Side-chain swaps in a minibinder against a DUF7221 domain-containing protein

The target is a DUF7221 domain-containing protein from Cyanophyceae.

Target sequence: MVSVNRLLDRRSSFPINEWIMDSGAFTRITSRRGHLSAKKYASEIKRWKTNGKLLAAVTQDYMCEEVALLATGLSVADHQRLTIKRYDRLLDLIGGEVYLMPVVQGYEISEYLQHLESWGDRLSLNQWVGVGSICKRNYRPALVEAILIAIKTARPDLKLHGFGLKKTALANPLIWDLLYSADSQAHGLLPIGRRSGKKYYGANDPNKAIEYAQSLFPPTEHSIFYQNHGE

Starting binder, the first reference: MDEFEILEEAPEFALRYLRRNPERRAEVLEQKKRGAYEYLIRRIERHRSYYSPEGVELYRRLFRELFEELEEDVERE

The predicted pose of the binder on its target:
Amino acid sequence: MVSVNRLLDRRSSFPINEWIMDSGAFTRITSRRGHLSAKKYASEIKRWKTNGKLLAAVTQDYMCEEVALLATGLSVADHQRLTIKRYDRLLDLIGGEVYLMPVVQGYEISEYLQHLESWGDRLSLNQWVGVGSICKRNYRPALVEAILIAIKTARPDLKLHGFGLKKTALANPLIWDLLYSADSQAHGLLPIGRRSGKKYYGANDPNKAIEYAQSLFPPTEHSIFYQNHGE
Amino acid sequence: MDEFEILEEAPEFALRYLRRNPERRAEVLEQKKRGAYEYLIRRIERHRSYYSPEGVELYRRLFRELFEELEEDVERE
Repeated sequence: MVSVNRLLDRRSSFPINEWIMDSGAFTRITSRRGHLSAKKYASEIKRWKTNGKLLAAVTQDYMCEEVALLATGLSVADHQRLTIKRYDRLLDLIGGEVYLMPVVQGYEISEYLQHLESWGDRLSLNQWVGVGSICKRNYRPALVEAILIAIKTARPDLKLHGFGLKKTALANPLIWDLLYSADSQAHGLLPIGRRSGKKYYGANDPNKAIEYAQSLFPPTEHSIFYQNHGE
Repeated sequence: MDEFEILEEAPEFALRYLRRNPERRAEVLEQKKRGAYEYLIRRIERHRSYYSPEGVELYRRLFRELFEELEEDVERE
């Protein structure tokens, strides 16, 4: 997944196969800079839609982690409403040219289900949707598991994308099986290090983020299959 | 809240959602018919280093109770 923030000043195409454009929501909200205008983000989506195979652009969501709520001074319910409002605006502007990924937001399990209800019929059968505000819970996989179980039990048809999940959370068999797709660095943290003479590129490197996401989940197969390491 | 309490709440919140959105129940019951939930239980059972027998039986009970409640609701309507 490649952040639009990394693409704003870029003038030339880049080598990539299948990829997802991220809105850069975490960085923009927590830094208090706010989202790009819906018009600007829509124009970036259209500008890059022919570079490689752009599978989706993620809506400009409002995550519900405490750091994000403190940055906006708003409630979870406010973030949920703003997320849907921004989605409706972007959907109008993009006009179906690129798949716009909705994001189910919350923090507590009940809040994710409240947001799912608010999304309503916008979420078609078998739609590919993101699950937000889970990236800070990688060391508490039972919380992620419970959220995914609640959503998949309510809407078992949805193909779920997990933002910012680390290998330790994805090693959880149920998390792996309940997700259609995932990425490791939706919030833009870079693992710093050089190993074996190669540069190590974190989630802010668009090519490496796409490679990581694609290596976890084959596009045509069921992405919830567990990788059986050392069982 | 401990991990078992967290896991027990997930089906309960889903049931509340389905009660408020009864048009969604048909797809849930269809996925049950296709064995989607049995598949998840089998996956959990195969990972004994991650899930205890008690945890597996918790999930079996929670899904069984969920579907009993859901089917009763459908019959009542």

All structures and binding outcomes described here are computational estimates, and none has been measured.

(1) The E27Y swap is predicted to compromise affinity severely. In the reference, binder Glu27 in helix 2 only grazes target Leu125, Pro156 and Asp157. With tyrosine in its place, the binder cannot be positioned reliably on the target. Such marginal contacts do not explain so large a loss, and the starting design remains the reference.

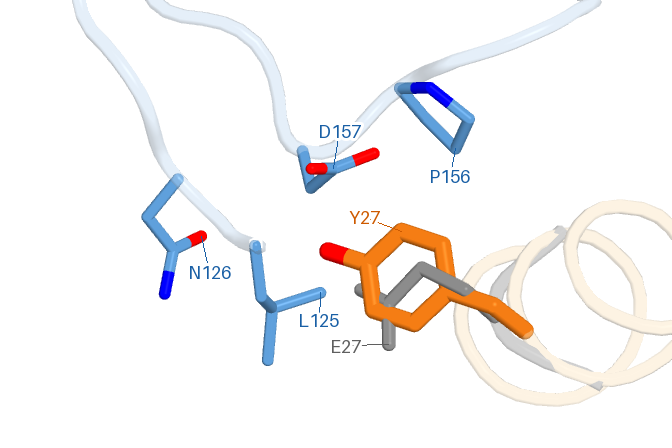
E27Y overlaid on the reference pose near target Leu125, Pro156 and Asp157, with the old side chain in gray, the new one in orange and target residues in blue. These views use one predicted model apiece and draw its polar contacts as dashes; the description keeps to bonds found in a majority of the models.

(2) As a result of L7A, E27W and Q31L together, much of the predicted affinity is lost. Binder Leu7 in helix 1 rests against target Glu145 and Ala146, while in helix 2 Gln31 meets target Pro156 and Glu27 skims the same loop. The mutant has no dependable binding mode. Trimming Leu7 may remove useful packing, but the three effects cannot be separated, and none of the swaps is kept.

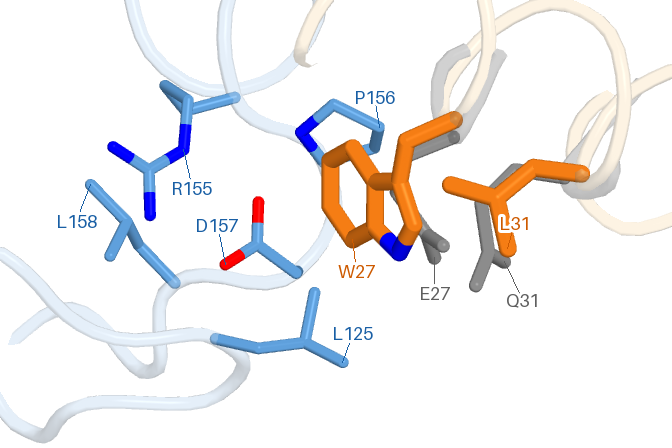
E27W and Q31L overlaid on the reference pose near target Leu125, Arg155, Pro156 and Asp157.

(3) For F13N, computed affinity is sharply down. Binder Phe13 in helix 1 lays its ring on target Ile109 and Ser110. Asparagine is smaller and polar, and probably cannot cover the nonpolar isoleucine in the same way. No credible complex is obtained, and Phe13 stays.

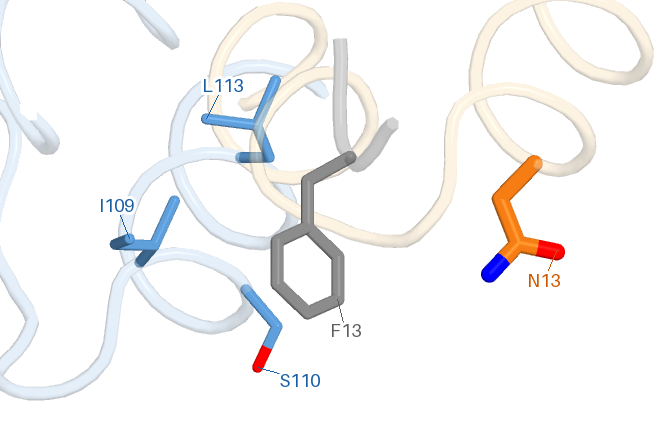
F13N overlaid on the reference pose near target Ile109, Ser110 and Leu113.

(4) A10V counts as a major setback for predicted binding. Binder Ala10 in helix 1 faces Ala146, Ile149 and Ala150 on a target helix, and the valine mutant finds no well-defined placement. Although valine preserves the nonpolar character, it branches close to the backbone, which may suit neither the binder helix nor the shape of this patch. The reference is unchanged.

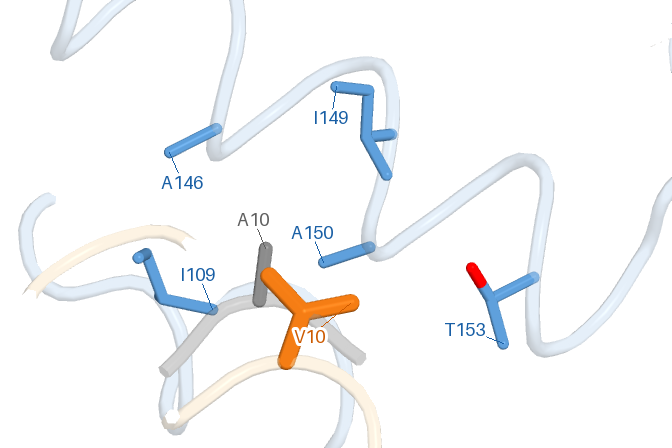
A10V with target Ile109, Ala146, Ile149, Ala150 and Thr153.

(5) The Y17L swap is expected to weaken affinity greatly. Binder Tyr17 in helix 1 spans target Leu113, Leu116, Glu117, Ala154 and Arg155, bridging two target helices. Leucine presumably lacks the reach and flat surface to do the same. The mutant's position on the target is uncertain, and Tyr17 is retained.

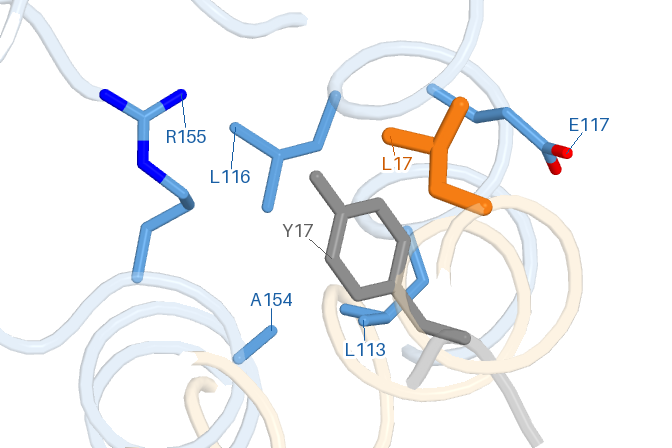
Y17L overlaid on the reference pose near target Leu113, Leu116, Glu117, Ala154 and Arg155.

(6) As a result of L7G, modelled affinity falls steeply. Glycine removes the side chain that binder Leu7 sets against target Glu145 and Ala146, and its flexibility may also loosen helix 1. Either effect could explain why no reliable complex emerges. The swap is discarded.

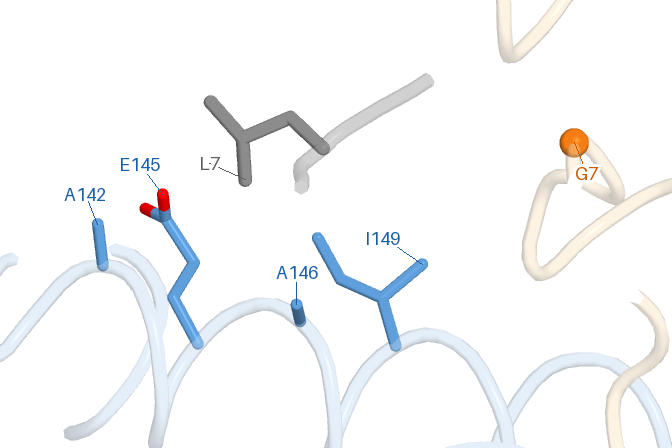
L7G overlaid on the reference pose near target Ala142, Glu145, Ala146 and Ile149.

(7) For R24P, predicted affinity is down. Binder Arg24 in helix 2 forms a salt bridge with target Asp121 and a hydrogen bond to the backbone of target Gly120, although it also lies against the like-charged target Arg155. Proline can form neither bond and may distort the helix. The mutant has no clear binding mode and is not kept.

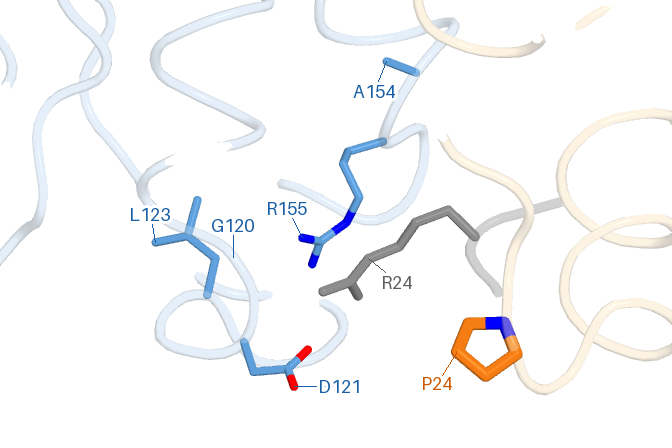
R24P overlaid on the reference pose near target Gly120, Asp121 and Arg155.

(8) A10W counts as a major gain for predicted binding. Binder Trp10 keeps the alanine's contacts with target Ala146, Ile149 and Ala150 and extends to target Ile109 and Thr153. The binder shifts, bringing its Ile6, Glu9 and Phe13 against target Ala142, Ile109 and Leu113, respectively. The broad indole ring appears to cover a largely nonpolar surface between two target helices, which suggests that valine's difficulty is shape rather than bulk. This mutant becomes the reference.

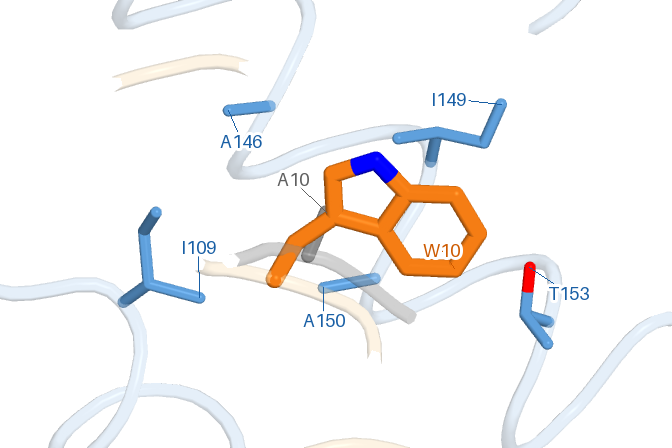
A10W, with the previous binder overlaid on the new pose, near target Ile109, Ala146, Ile149, Ala150 and Thr153.

(9) The F63L swap is predicted to compromise affinity heavily. Binder Phe63 in helix 4 touches target Ile149, as does binder Trp10. Leucine is also hydrophobic but may be too small to complete this cluster or to support the binder's own fold. The mutant cannot be placed with confidence, and Phe63 stays.

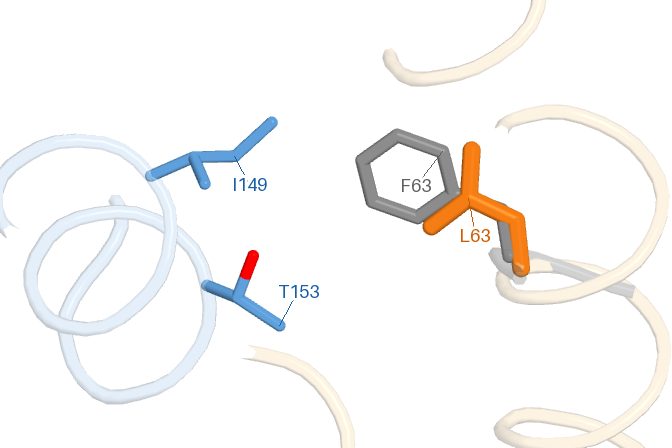
F63L overlaid on the reference pose near target Ile149 and Thr153.

(10) As a result of E3Q, I6E and Y51E, much of the computed affinity is lost. In helix 1, binder Glu3 contacts target Ala142 and Tyr226, and binder Ile6 contacts target Ala142 and Leu143. Binder Tyr51, in a loop, hydrogen-bonds to target Glu145, Asn172 and the Leu174 backbone. The mutant gives no trustworthy complex, possibly because the new glutamates would face a nonpolar patch and an acidic residue. No single swap can be blamed, and all are dropped.

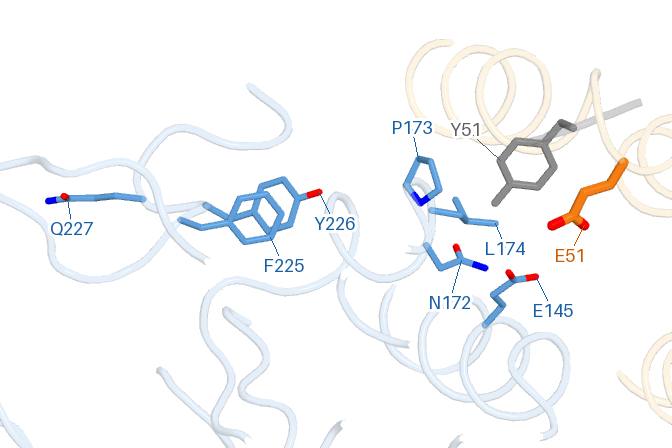
Y51E with target Glu145, Asn172, Pro173, Leu174 and Tyr226.

(11) For R43V, predicted affinity is up. Binder Arg43 in helix 3 forms a salt bridge with target Asp177, whereas Val43 nestles against target Pro173 and Asp177. Binder Tyr39 now touches and hydrogen-bonds to that aspartate, and binder Asn21 gains a hydrogen bond to target Glu117. The compact packing and new bonds seem to outweigh the lost charge pair. R43V joins A10W in the reference.

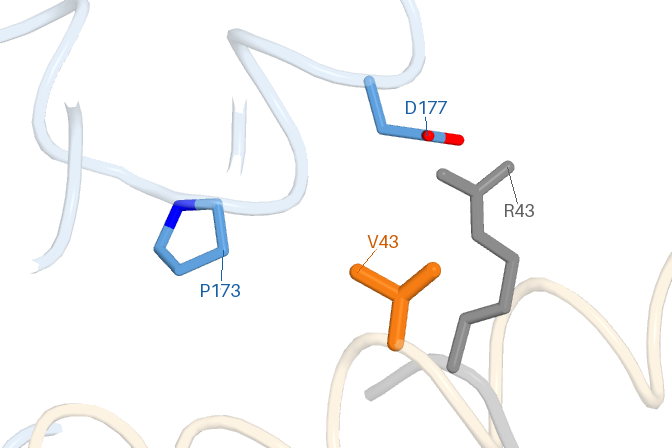
R43V with target Pro173 and Asp177.

(12) H47N counts as roughly neutral for predicted binding. Binder His47, in a loop, touches target Pro173 and Gln214, and asparagine keeps only the proline contact. The histidine ring and its reach to the glutamine therefore appear dispensable. The reference keeps His47.

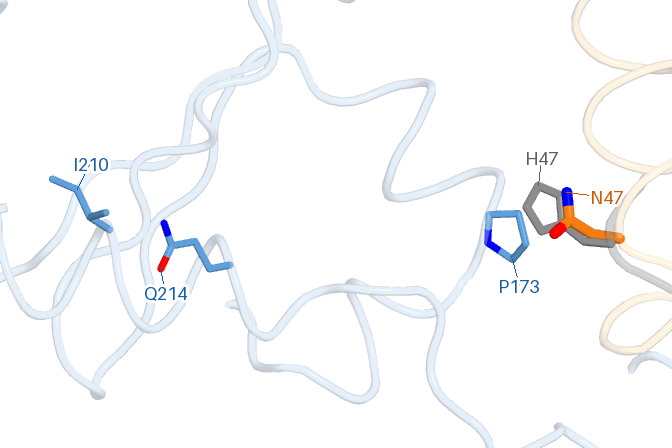
H47N with target Pro173, Ile210 and Gln214.

(13) The L18K swap is expected to reduce affinity drastically. Binder Leu18 in helix 1 sits against target Ala154, and the mutant has no settled placement. Lysine probably pays a price for bringing a charge to a methyl group that cannot compensate for lost water. Leu18 is retained.

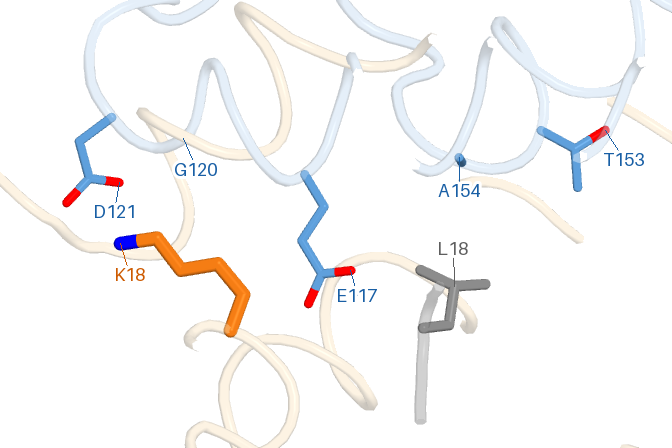
L18K overlaid on the reference pose near target Glu117, Asp121, Thr153 and Ala154.

(14) As a result of Y50W, modelled affinity is neither appreciably gained nor lost. In the binder loop, Trp50 preserves the tyrosine's packing against target Asn172, Pro173 and Pro219 and its main-chain hydrogen bond with target Gln227. It gives up the hydrogen bond to target Asn172 and the contact with target Tyr226. Binder Leu7 and Tyr59 also lose packing against target Glu145, as does binder Val43 against target Asp177. Either aromatic ring seems to serve, and Tyr50 stays.

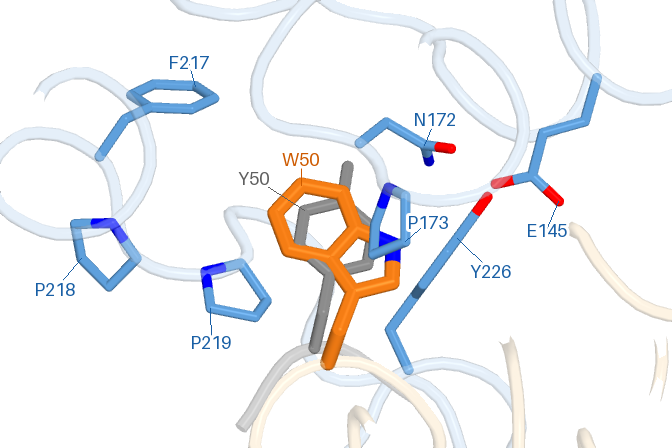
Y50W with target Asn172, Pro173, Pro219 and Tyr226.

(15) For L7A, Y51F and F63M combined, computed affinity is far down. Alanine shortens binder Leu7, which meets target Glu145, Ala146 and Phe225. Phenylalanine lacks the hydroxyl through which binder Tyr51 can bond to target Glu145 and Asn172, and methionine replaces the binder Phe63 ring at target Ile149. Any of these could contribute, and the mutant offers no reliable structure to distinguish them. None is carried forward.

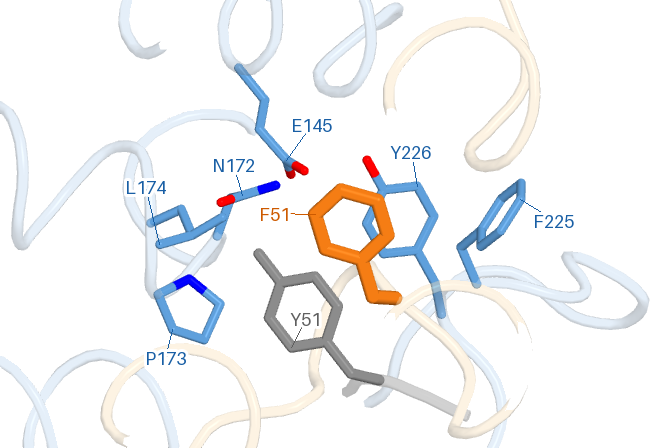
Y51F overlaid on the reference pose near target Glu145, Asn172, Pro173 and Leu174.

(16) Y39I counts as a setback for predicted binding. Binder Tyr39 in helix 3 leans on target Asp177 and hydrogen-bonds to it, whereas isoleucine makes no persistent target contact. Binder Glu3, Asn21 and Tyr50 also lose interactions with target Tyr226, Glu117 and Pro219, respectively. A shorter side chain without a hydroxyl presumably cannot partner the aspartate, and Tyr39 is kept.

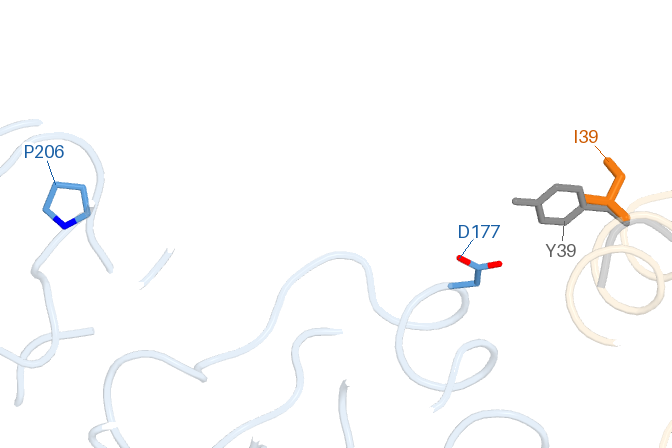
Y39I with target Asp177 and Pro206.

(17) The Y51K swap is predicted to compromise affinity severely. Binder Tyr51 hydrogen-bonds to target Glu145 and Asn172 and lies against target Pro173, Leu174 and Tyr226. Lysine could in principle pair with the glutamate, yet it holds no lasting target contact. The binder shifts, its Arg46 and His47 bonding to target Asp177 while its Glu3 and Leu7 lose contacts. Charge alone apparently cannot replace the ring and hydroxyl, and the swap is discarded.

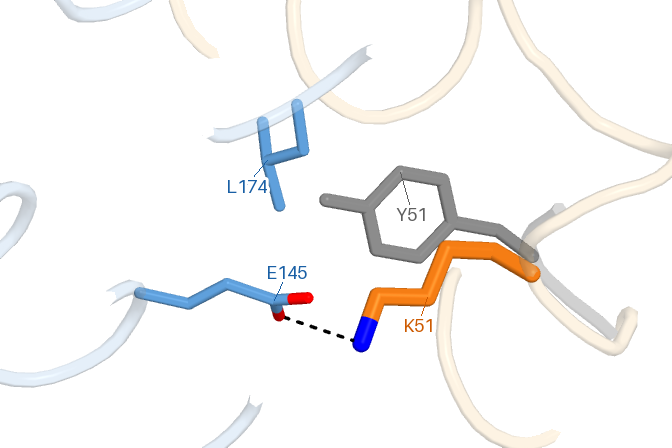
Y51K, with the previous binder overlaid on the new pose, near target Glu145 and Leu174.

(18) As a result of E23K, R24W and E27Y, all in helix 2, predicted affinity is gained. Binder Glu23 and Glu27 have no stable target partners in the reference. Lys23 now takes over the salt bridge to target Asp121 from binder Arg24. Binder Trp24 lies against target Leu125, Arg155 and Asp157, removing the close approach of two arginines, and binder Tyr27 covers target Leu125, Pro156 and Asp157. Binder Glu3, Leu7 and Gln31 lose contacts with target Tyr226, Phe225 and Pro156, respectively. No one swap can be credited, and the contrast with mutant 1 suggests that the effect of Tyr27 depends on its surroundings. All three are kept.

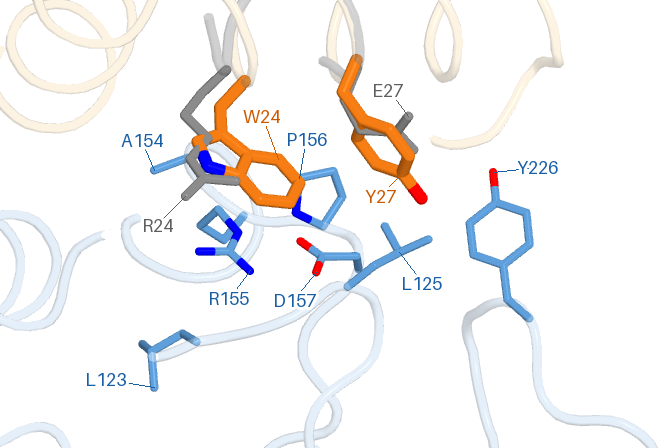
R24W and E27Y with target Leu125, Arg155, Pro156 and Asp157.

The best design carries A10W, E23K, R24W, E27Y and R43V. Its interface is modelled with confidence, and it is predicted to bind far better than the starting binder.

Final sequence: MDEFEILEEWPEFALRYLRRNPKWRAYVLEQKKRGAYEYLIRVIERHRSYYSPEGVELYRRLFRELFEELEEDVERE

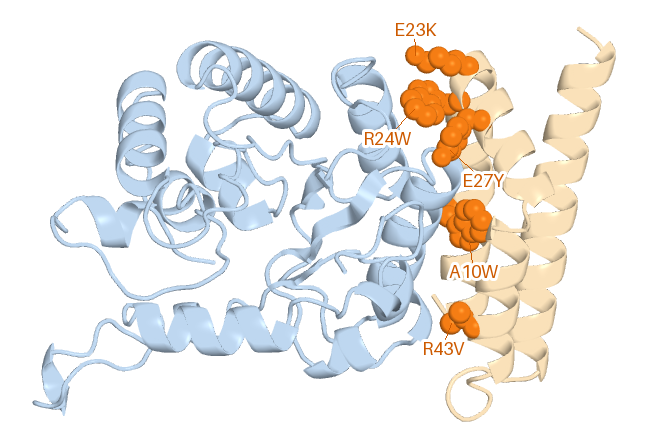
The final complex, with the target in pale blue, the binder in pale orange and side chains that differ from the start as orange spheres.

The predictions favor large nonpolar and aromatic side chains along binder helix 1, facing the target helices that bear Ile109, Leu113, Ile149 and Ala154. Tryptophan at position 10 gives the largest gain, alongside Leu7, Phe13, Tyr17 and Leu18, with Phe63 contributing from helix 4. Around target Glu145 and Asn172 to Asp177, they favor hydrogen-bonding tyrosines at binder positions 39 and 51 and a compact valine at 43, while position 47 accepts histidine or asparagine and position 50 tyrosine or tryptophan. At the target loops bearing Asp121 and Arg155, they favor binder Lys23, Trp24 and Tyr27 as a set, combining a salt bridge with aromatic packing.

The predictions disfavor shrinking the binder's hydrophobic anchors or making them polar or charged. They also weigh against valine at position 10, proline at 24, isoleucine at 39, lysine at 51, and tyrosine at 27 as a lone swap in the starting binder.